Mutations in a minibinder designed against a DUF2460 domain-containing protein

The target was a DUF2460 domain-containing protein from Negativicutes, possibly a single domain of the full protein. Its binding site consisted mainly of β-strands and their adjoining loops.

Target sequence: MAIGFHEVQFPVDISYASTGGPCYSTDITIMKNGTEQRNINFTYPRCKYNAALGVKTEVQMAEVIRFFHARKGRGFGFRYKDWTDYQLTHELIALGDGQKNKFQIIKTYTSGGFSTVREIKKPVSGTLTVFLDSTPETGWICDYTTGVITFTTPPESGKGIYCTGEFDVPVRFDTDEMNISMMEGDFFNWTSIPLVELRGSGI

Starting sequence of the 85-residue helical minibinder: SNEEEEKELERKMKEFNELSNELIEELVKELLPEDASEKEKEKFRDPSLHVLGVAAHTMGIPNTDPKEIAKVAKNFIKRKFRESR

All structures and binding outcomes were computed, and none was measured. Each step mutated the reference, meaning the best design up to that point, and was compared with it.

The first step, F76Y, added a hydroxyl to Phe76 in binder helix 3, which rested against target Leu92, Leu95 and Gly160. The predicted grip on the target loosened, and the starting design remained the reference. Tyr76 formed hydrogen bonds to target Asp133 and Tyr162 but lost Leu92. The new bonds probably did not repay the lost packing and the cost of removing water from the hydroxyl.

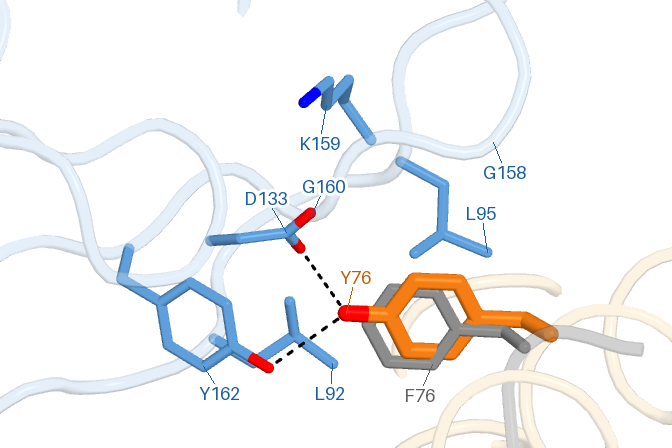
F76Y, with the old side chain in gray, the new one in orange, and target residues including Leu92, Leu95, Asp133 and Tyr162 in blue. Only one of the repeated predictions is pictured each time, with dashes for its possible hydrogen bonds; the discussion ignores those that don't recur across predictions.

P47D replaced a helix 2 proline that had no stable contact with the target. Swapped into the reference, it boosted predicted binding and was carried forward. Asp47 made no stable contact either, although binder His50 gained a hydrogen bond to target Thr108. The benefit may have been indirect, with removal of the rigid proline letting this part of the helix sit better.

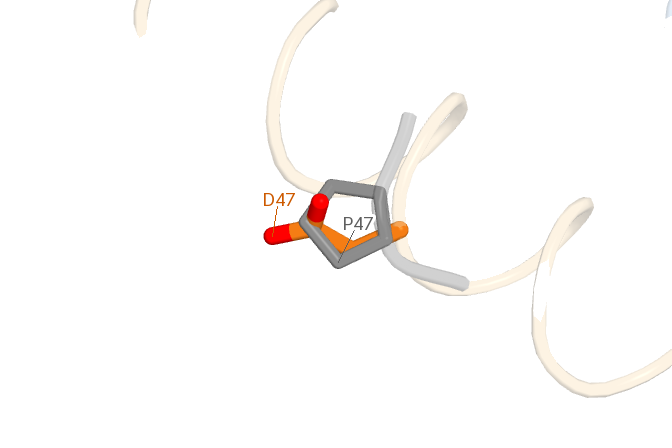
P47D, with no target residue near enough to be drawn.

D46H changed Asp46 in helix 2, which lay against target Thr110 and hydrogen-bonded to the backbone of Gly113. The variant was predicted to be about as potent a binder as the reference and was not kept. His46 stayed against Thr110 and bonded to its backbone, while binder His50 switched its hydrogen bond from target Thr108 to Thr110. One set of polar contacts apparently substituted for another.

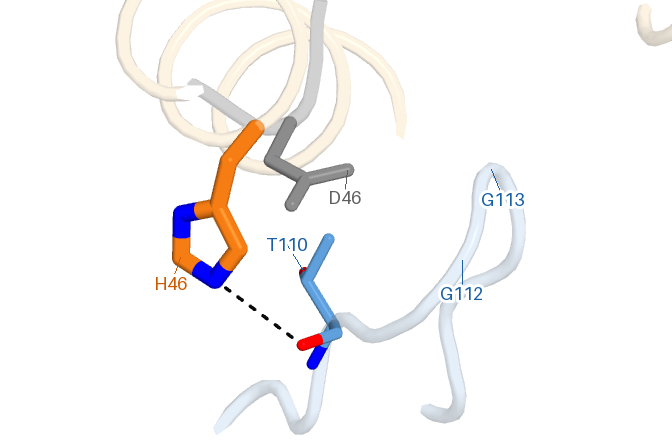
D46H beside target Thr110, Gly112 and Gly113.

K67E reversed the charge of Lys67, a helix 3 residue without a lasting partner on the target. The modelled grip neither tightened nor loosened, and lysine was retained. Glu67 also stayed clear of the target, which suggested that charge at this position mattered little to binding.

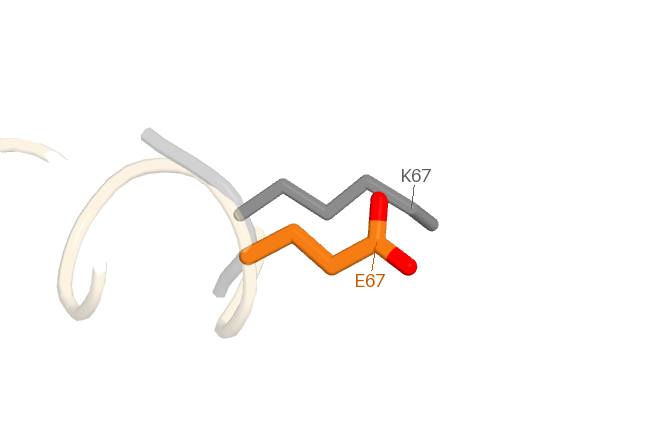
K67E, with no target residue within drawing range.

V51T/T58Q altered two helix 2 residues. Val51 had packed against target Leu92, while Thr58 touched target Phe103, hydrogen-bonded to the Leu95 backbone and bonded through its own backbone to Lys100. Introduced together, the mutations did not appreciably alter computed binding and were set aside. Thr51 only grazed Leu92, whereas Gln58 kept the bond to Leu95 and lay against Ala94 and Leu95. A loss at one position may have offset a gain at the other, but neither mutation was tested alone.

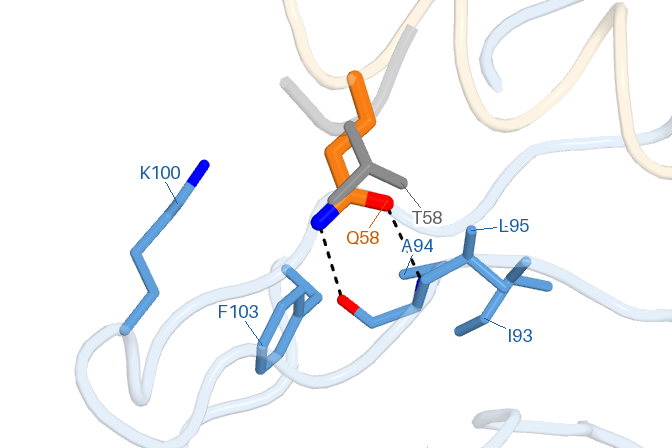
T58Q with target Ile93, Ala94, Leu95, Lys100 and Phe103.

K80Y replaced Lys80 in helix 3, which formed a salt bridge with target Asp133. The mutation was predicted to render the binder less potent, so the reference stood. Tyr80 made only a glancing contact with target Tyr162. Elsewhere, binder Val54 lost its packing against target Ile93, and binder Glu83 lay close to the similarly charged Asp133. The ring seemingly offered too little to make up for the salt bridge.

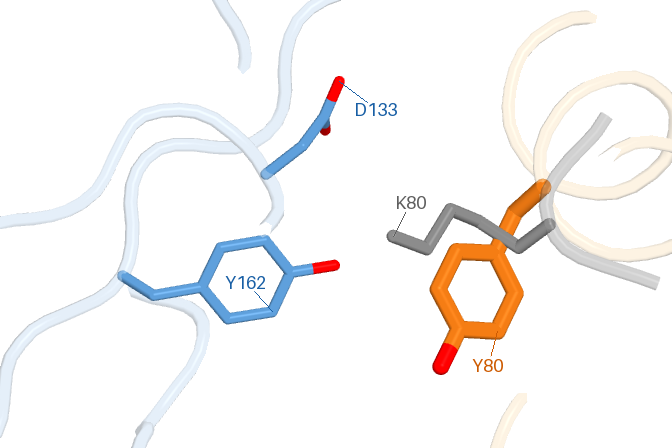
K80Y near target Asp133 and Tyr162.

F76N put a small amide in place of the ring that contacted target Leu92, Leu95 and Gly160. The computed grip loosened greatly, and the variant was dropped. Asn76 retained Leu95 and hydrogen-bonded to the backbone of target Gly158, but no longer packed against Leu92 or Gly160. Helix 2 also lost contacts, including the bond from binder His50 to target Glu91. A short polar side chain probably covered the two leucines poorly.

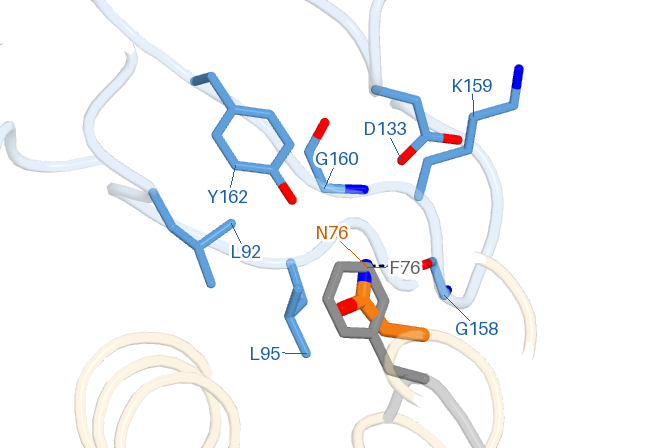
F76N among target residues including Leu92, Leu95, Gly158 and Gly160.

G53A added a methyl group to Gly53 in helix 2, which had only brushed target Val117. Placed in the reference, the mutation improved predicted binding and was adopted alongside P47D. Ala53 lightly touched target Thr108, Ser115 and Val117, although binder His50 lost its bond to Thr108. Alanine favors a helix more than glycine does, so it may have steadied helix 2 while filling a small gap against the strands.

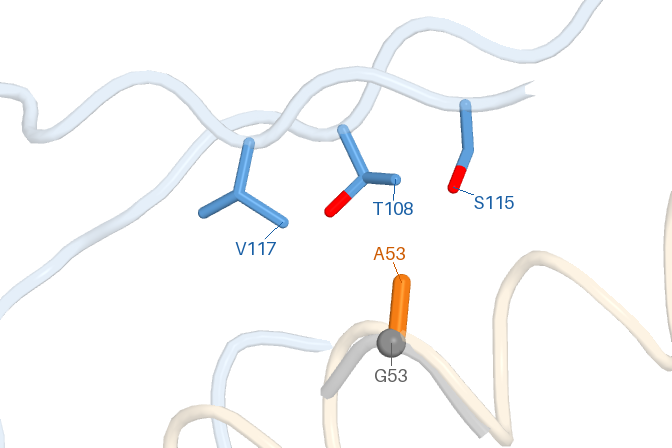
G53A facing target Thr108, Ser115 and Val117.

F16L/K80I changed Phe16 in helix 1, which had no persistent target contact, and Lys80, the salt-bridge partner of target Asp133. The pair was predicted to make the binder more potent, and this variant became the reference. Leu16 just reached target Ile40, Ile80 just reached target Tyr162, and binder Asp46 gained a hydrogen bond to the backbone of target Gly112. These modest contacts did not clearly explain the gain, and neither mutation could be credited separately. The Lys80 salt bridge was evidently dispensable in this combination.

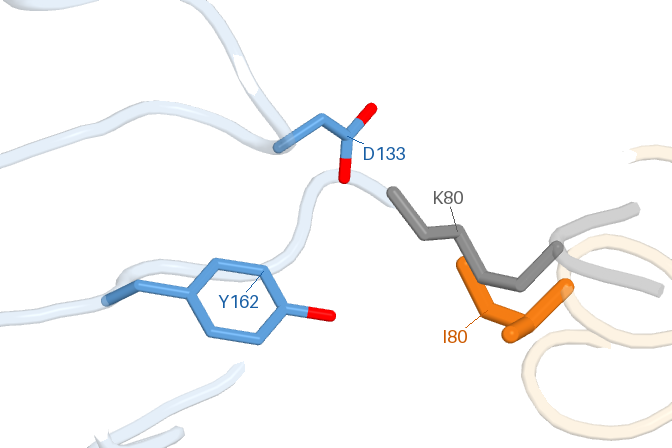
K80I near target Asp133 and Tyr162.

V54Y introduced an aromatic ring at Val54 in helix 2, which nestled among target Leu92, Ile93, Ala94 and Ile106. The predicted grip slackened sharply, and valine was retained. Tyr54 contacted Ile93, Ala94 and Leu95 but lost Leu92 and Ile106. The binder shifted on the target, and its Asp46 lost the backbone bonds to target Gly112 and Gly113. Tyrosine was most likely too large for the space that valine occupied.

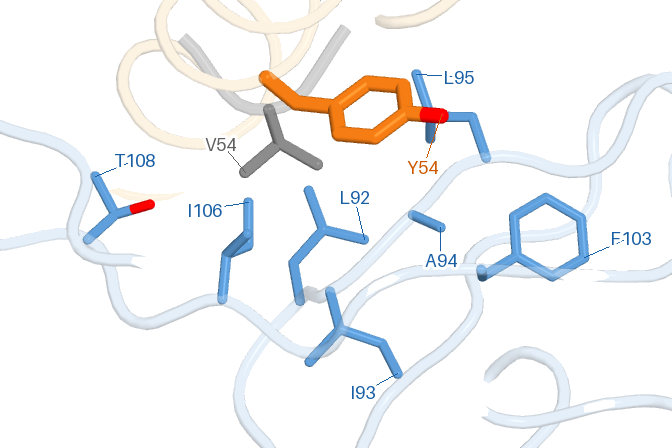
V54Y with target residues including Leu92, Ile93, Ala94, Leu95 and Ile106.

S20T added a methyl group to Ser20 in helix 1, which was in marginal contact with target Ile40. Swapped into the reference, it left modelled binding essentially unchanged and was not adopted. Thr20 touched Ile40 just as lightly, so the methyl probably buried little extra surface. A salt bridge appeared between binder Glu42 and target Arg38 without evident benefit.

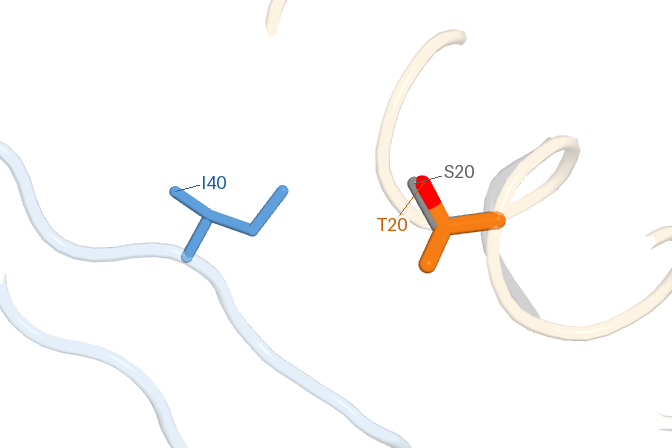
S20T beside target Ile40.

R45L/F76I replaced Arg45 in helix 2, which had no regular target contact, together with Phe76, which lay on target Leu92, Leu95 and Gly160. The variant was predicted to be a far less potent binder and was discarded. It could not be placed reliably on the target, so no new contacts could be assigned. Loss of the ring was a plausible cause, given the other mutations at position 76, but a contribution from R45L could not be excluded.

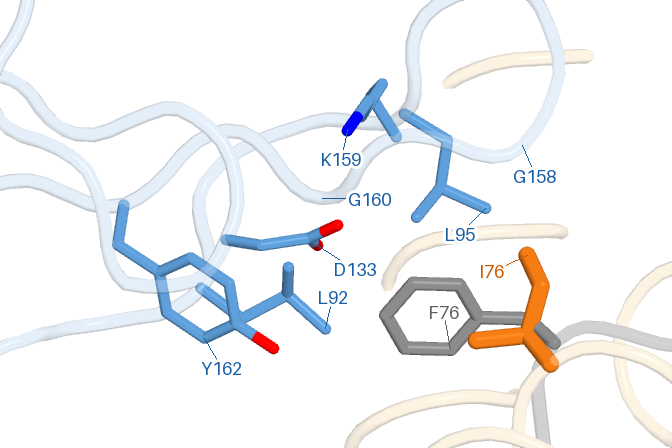
F76I with target residues including Leu92, Leu95 and Gly160.

F76L exchanged the same ring, seated against target Leu92, Leu95 and Gly160, for an aliphatic side chain. The modelled grip became much looser, and the reference was unchanged. Leu76 touched the same target residues, and binder Val54 and Ala55 gained packing against Leu95, so the contacts alone did not explain the loss. Hydrophobicity appeared insufficient here, and the size and flat face of the phenyl ring may have mattered.

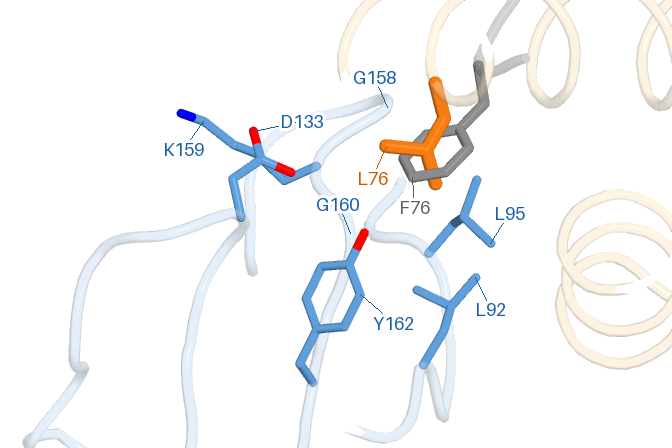
F76L among target residues including Leu92, Leu95 and Gly160.

I61V/F76D shortened Ile61, a binder loop residue lying against target Phe42, and placed a carboxylate where Phe76 met target Leu92, Leu95 and Gly160. Together the mutations impaired predicted binding and were not kept. Val61 still contacted Phe42, whereas Asp76 retained only Leu95. A charge beside the leucines was probably unfavorable, although the two mutations were not separated. Binder Arg79 gained packing against target Gly158 and Lys159, but it remained unclear why the loss was smaller than with F76N or F76L.

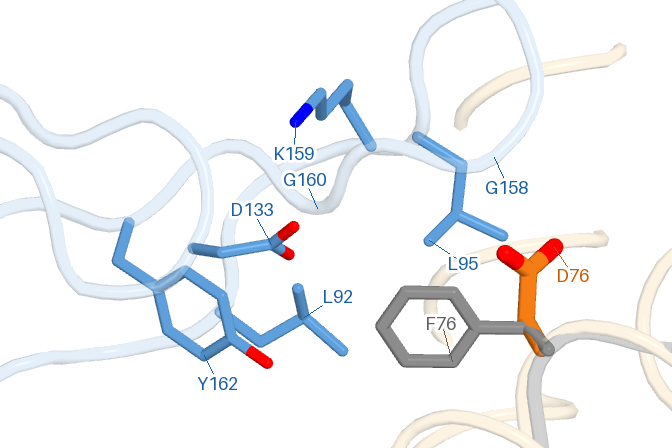
F76D with target residues including Leu92, Leu95, Gly158, Lys159 and Gly160.

K14N/I80W changed two lightly engaged residues: Lys14 in helix 1, which skimmed target Glu36, and Ile80, which skimmed target Tyr162. The pair was computed to render the binder less potent, and the reference stood. Neither Asn14 nor Trp80 held a stable target contact. The loss could have reflected removal of a positive charge near Glu36 or a poor fit for a bulky ring at position 80, as K80Y had also suggested.

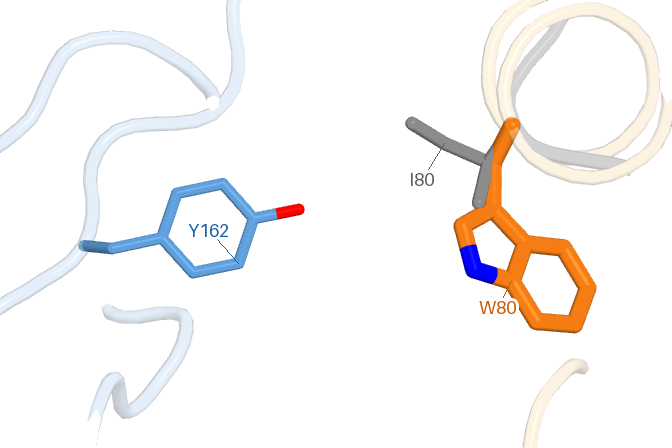
I80W near target Tyr162.

H57Y replaced His57 in helix 2, which lay against target Gln104, Ile106, Val117 and Glu119 and hydrogen-bonded to Glu119. The predicted grip was neither tighter nor looser, and histidine was retained. Tyr57 preserved all these interactions and also reached target Phe42. Either ring seemed able to cover the strand surface while donating a hydrogen bond to the glutamate.

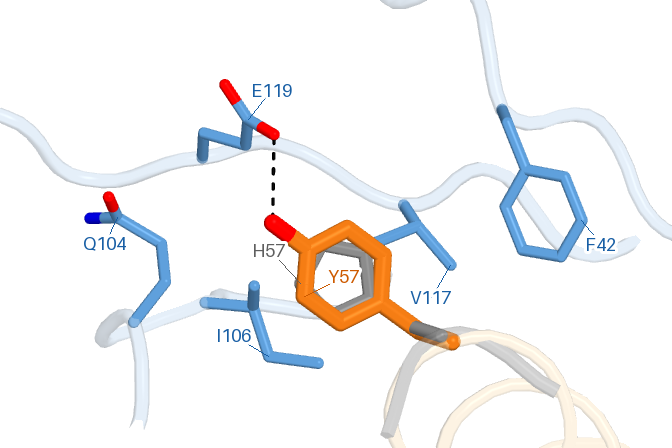
H57Y with target Phe42, Gln104, Ile106, Val117 and Glu119.

The best design overall carried F16L/P47D/G53A/K80I. It was predicted to bind far better than the starting design, and its interface was modelled with confidence.

Final sequence: SNEEEEKELERKMKELNELSNELIEELVKELLPEDASEKEKEKFRDDSLHVLAVAAHTMGIPNTDPKEIAKVAKNFIKRIFRESR

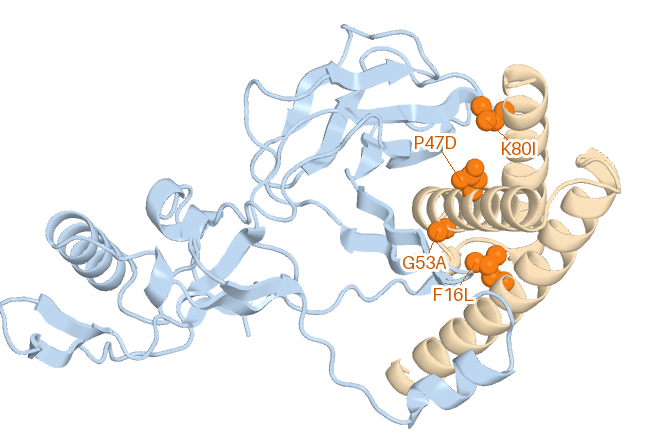
The final complex, with the target in pale blue, the binder in pale orange, and side chains that differ from the start as orange spheres.

Overall, the predictions favored a binder that laid helix 2 across the target's strands, with hydrophobic side chains of matching size. Binder Leu49 covered target Ile40, Thr110 and Gly113 to Ser115, and the compact Val54 fitted among target Leu92 to Ala94 and Ile106. Alanine was preferred to glycine at binder position 53, where it rested against target Ile40 in the final model. Hydrogen bonds surrounded this packing: binder Asp46 to the target's Gly112 and Gly113 backbone, His50 to target Glu91 and Thr110, His57 to target Glu119, and Thr58 to target Leu95 and Lys100. Histidine was tolerated at position 46 and tyrosine at 57, while aspartate outperformed proline at 47 without a stable contact. Binder Met13, Ala56 and Ile61 gathered around target Phe42.

On helix 3, the predictions favored phenylalanine at position 76 over every alternative tried, with binder Arg79 nearby forming a salt bridge to target Asp133. Leucine at binder position 16 and isoleucine at 80 were favored as a pair. They argued against replacing Phe76 or putting a large ring at position 54 and, less strongly, against a bulky aromatic at 80. Added hydrogen bonds did not improve predicted binding where they came at the expense of packing by Phe76 or Val54.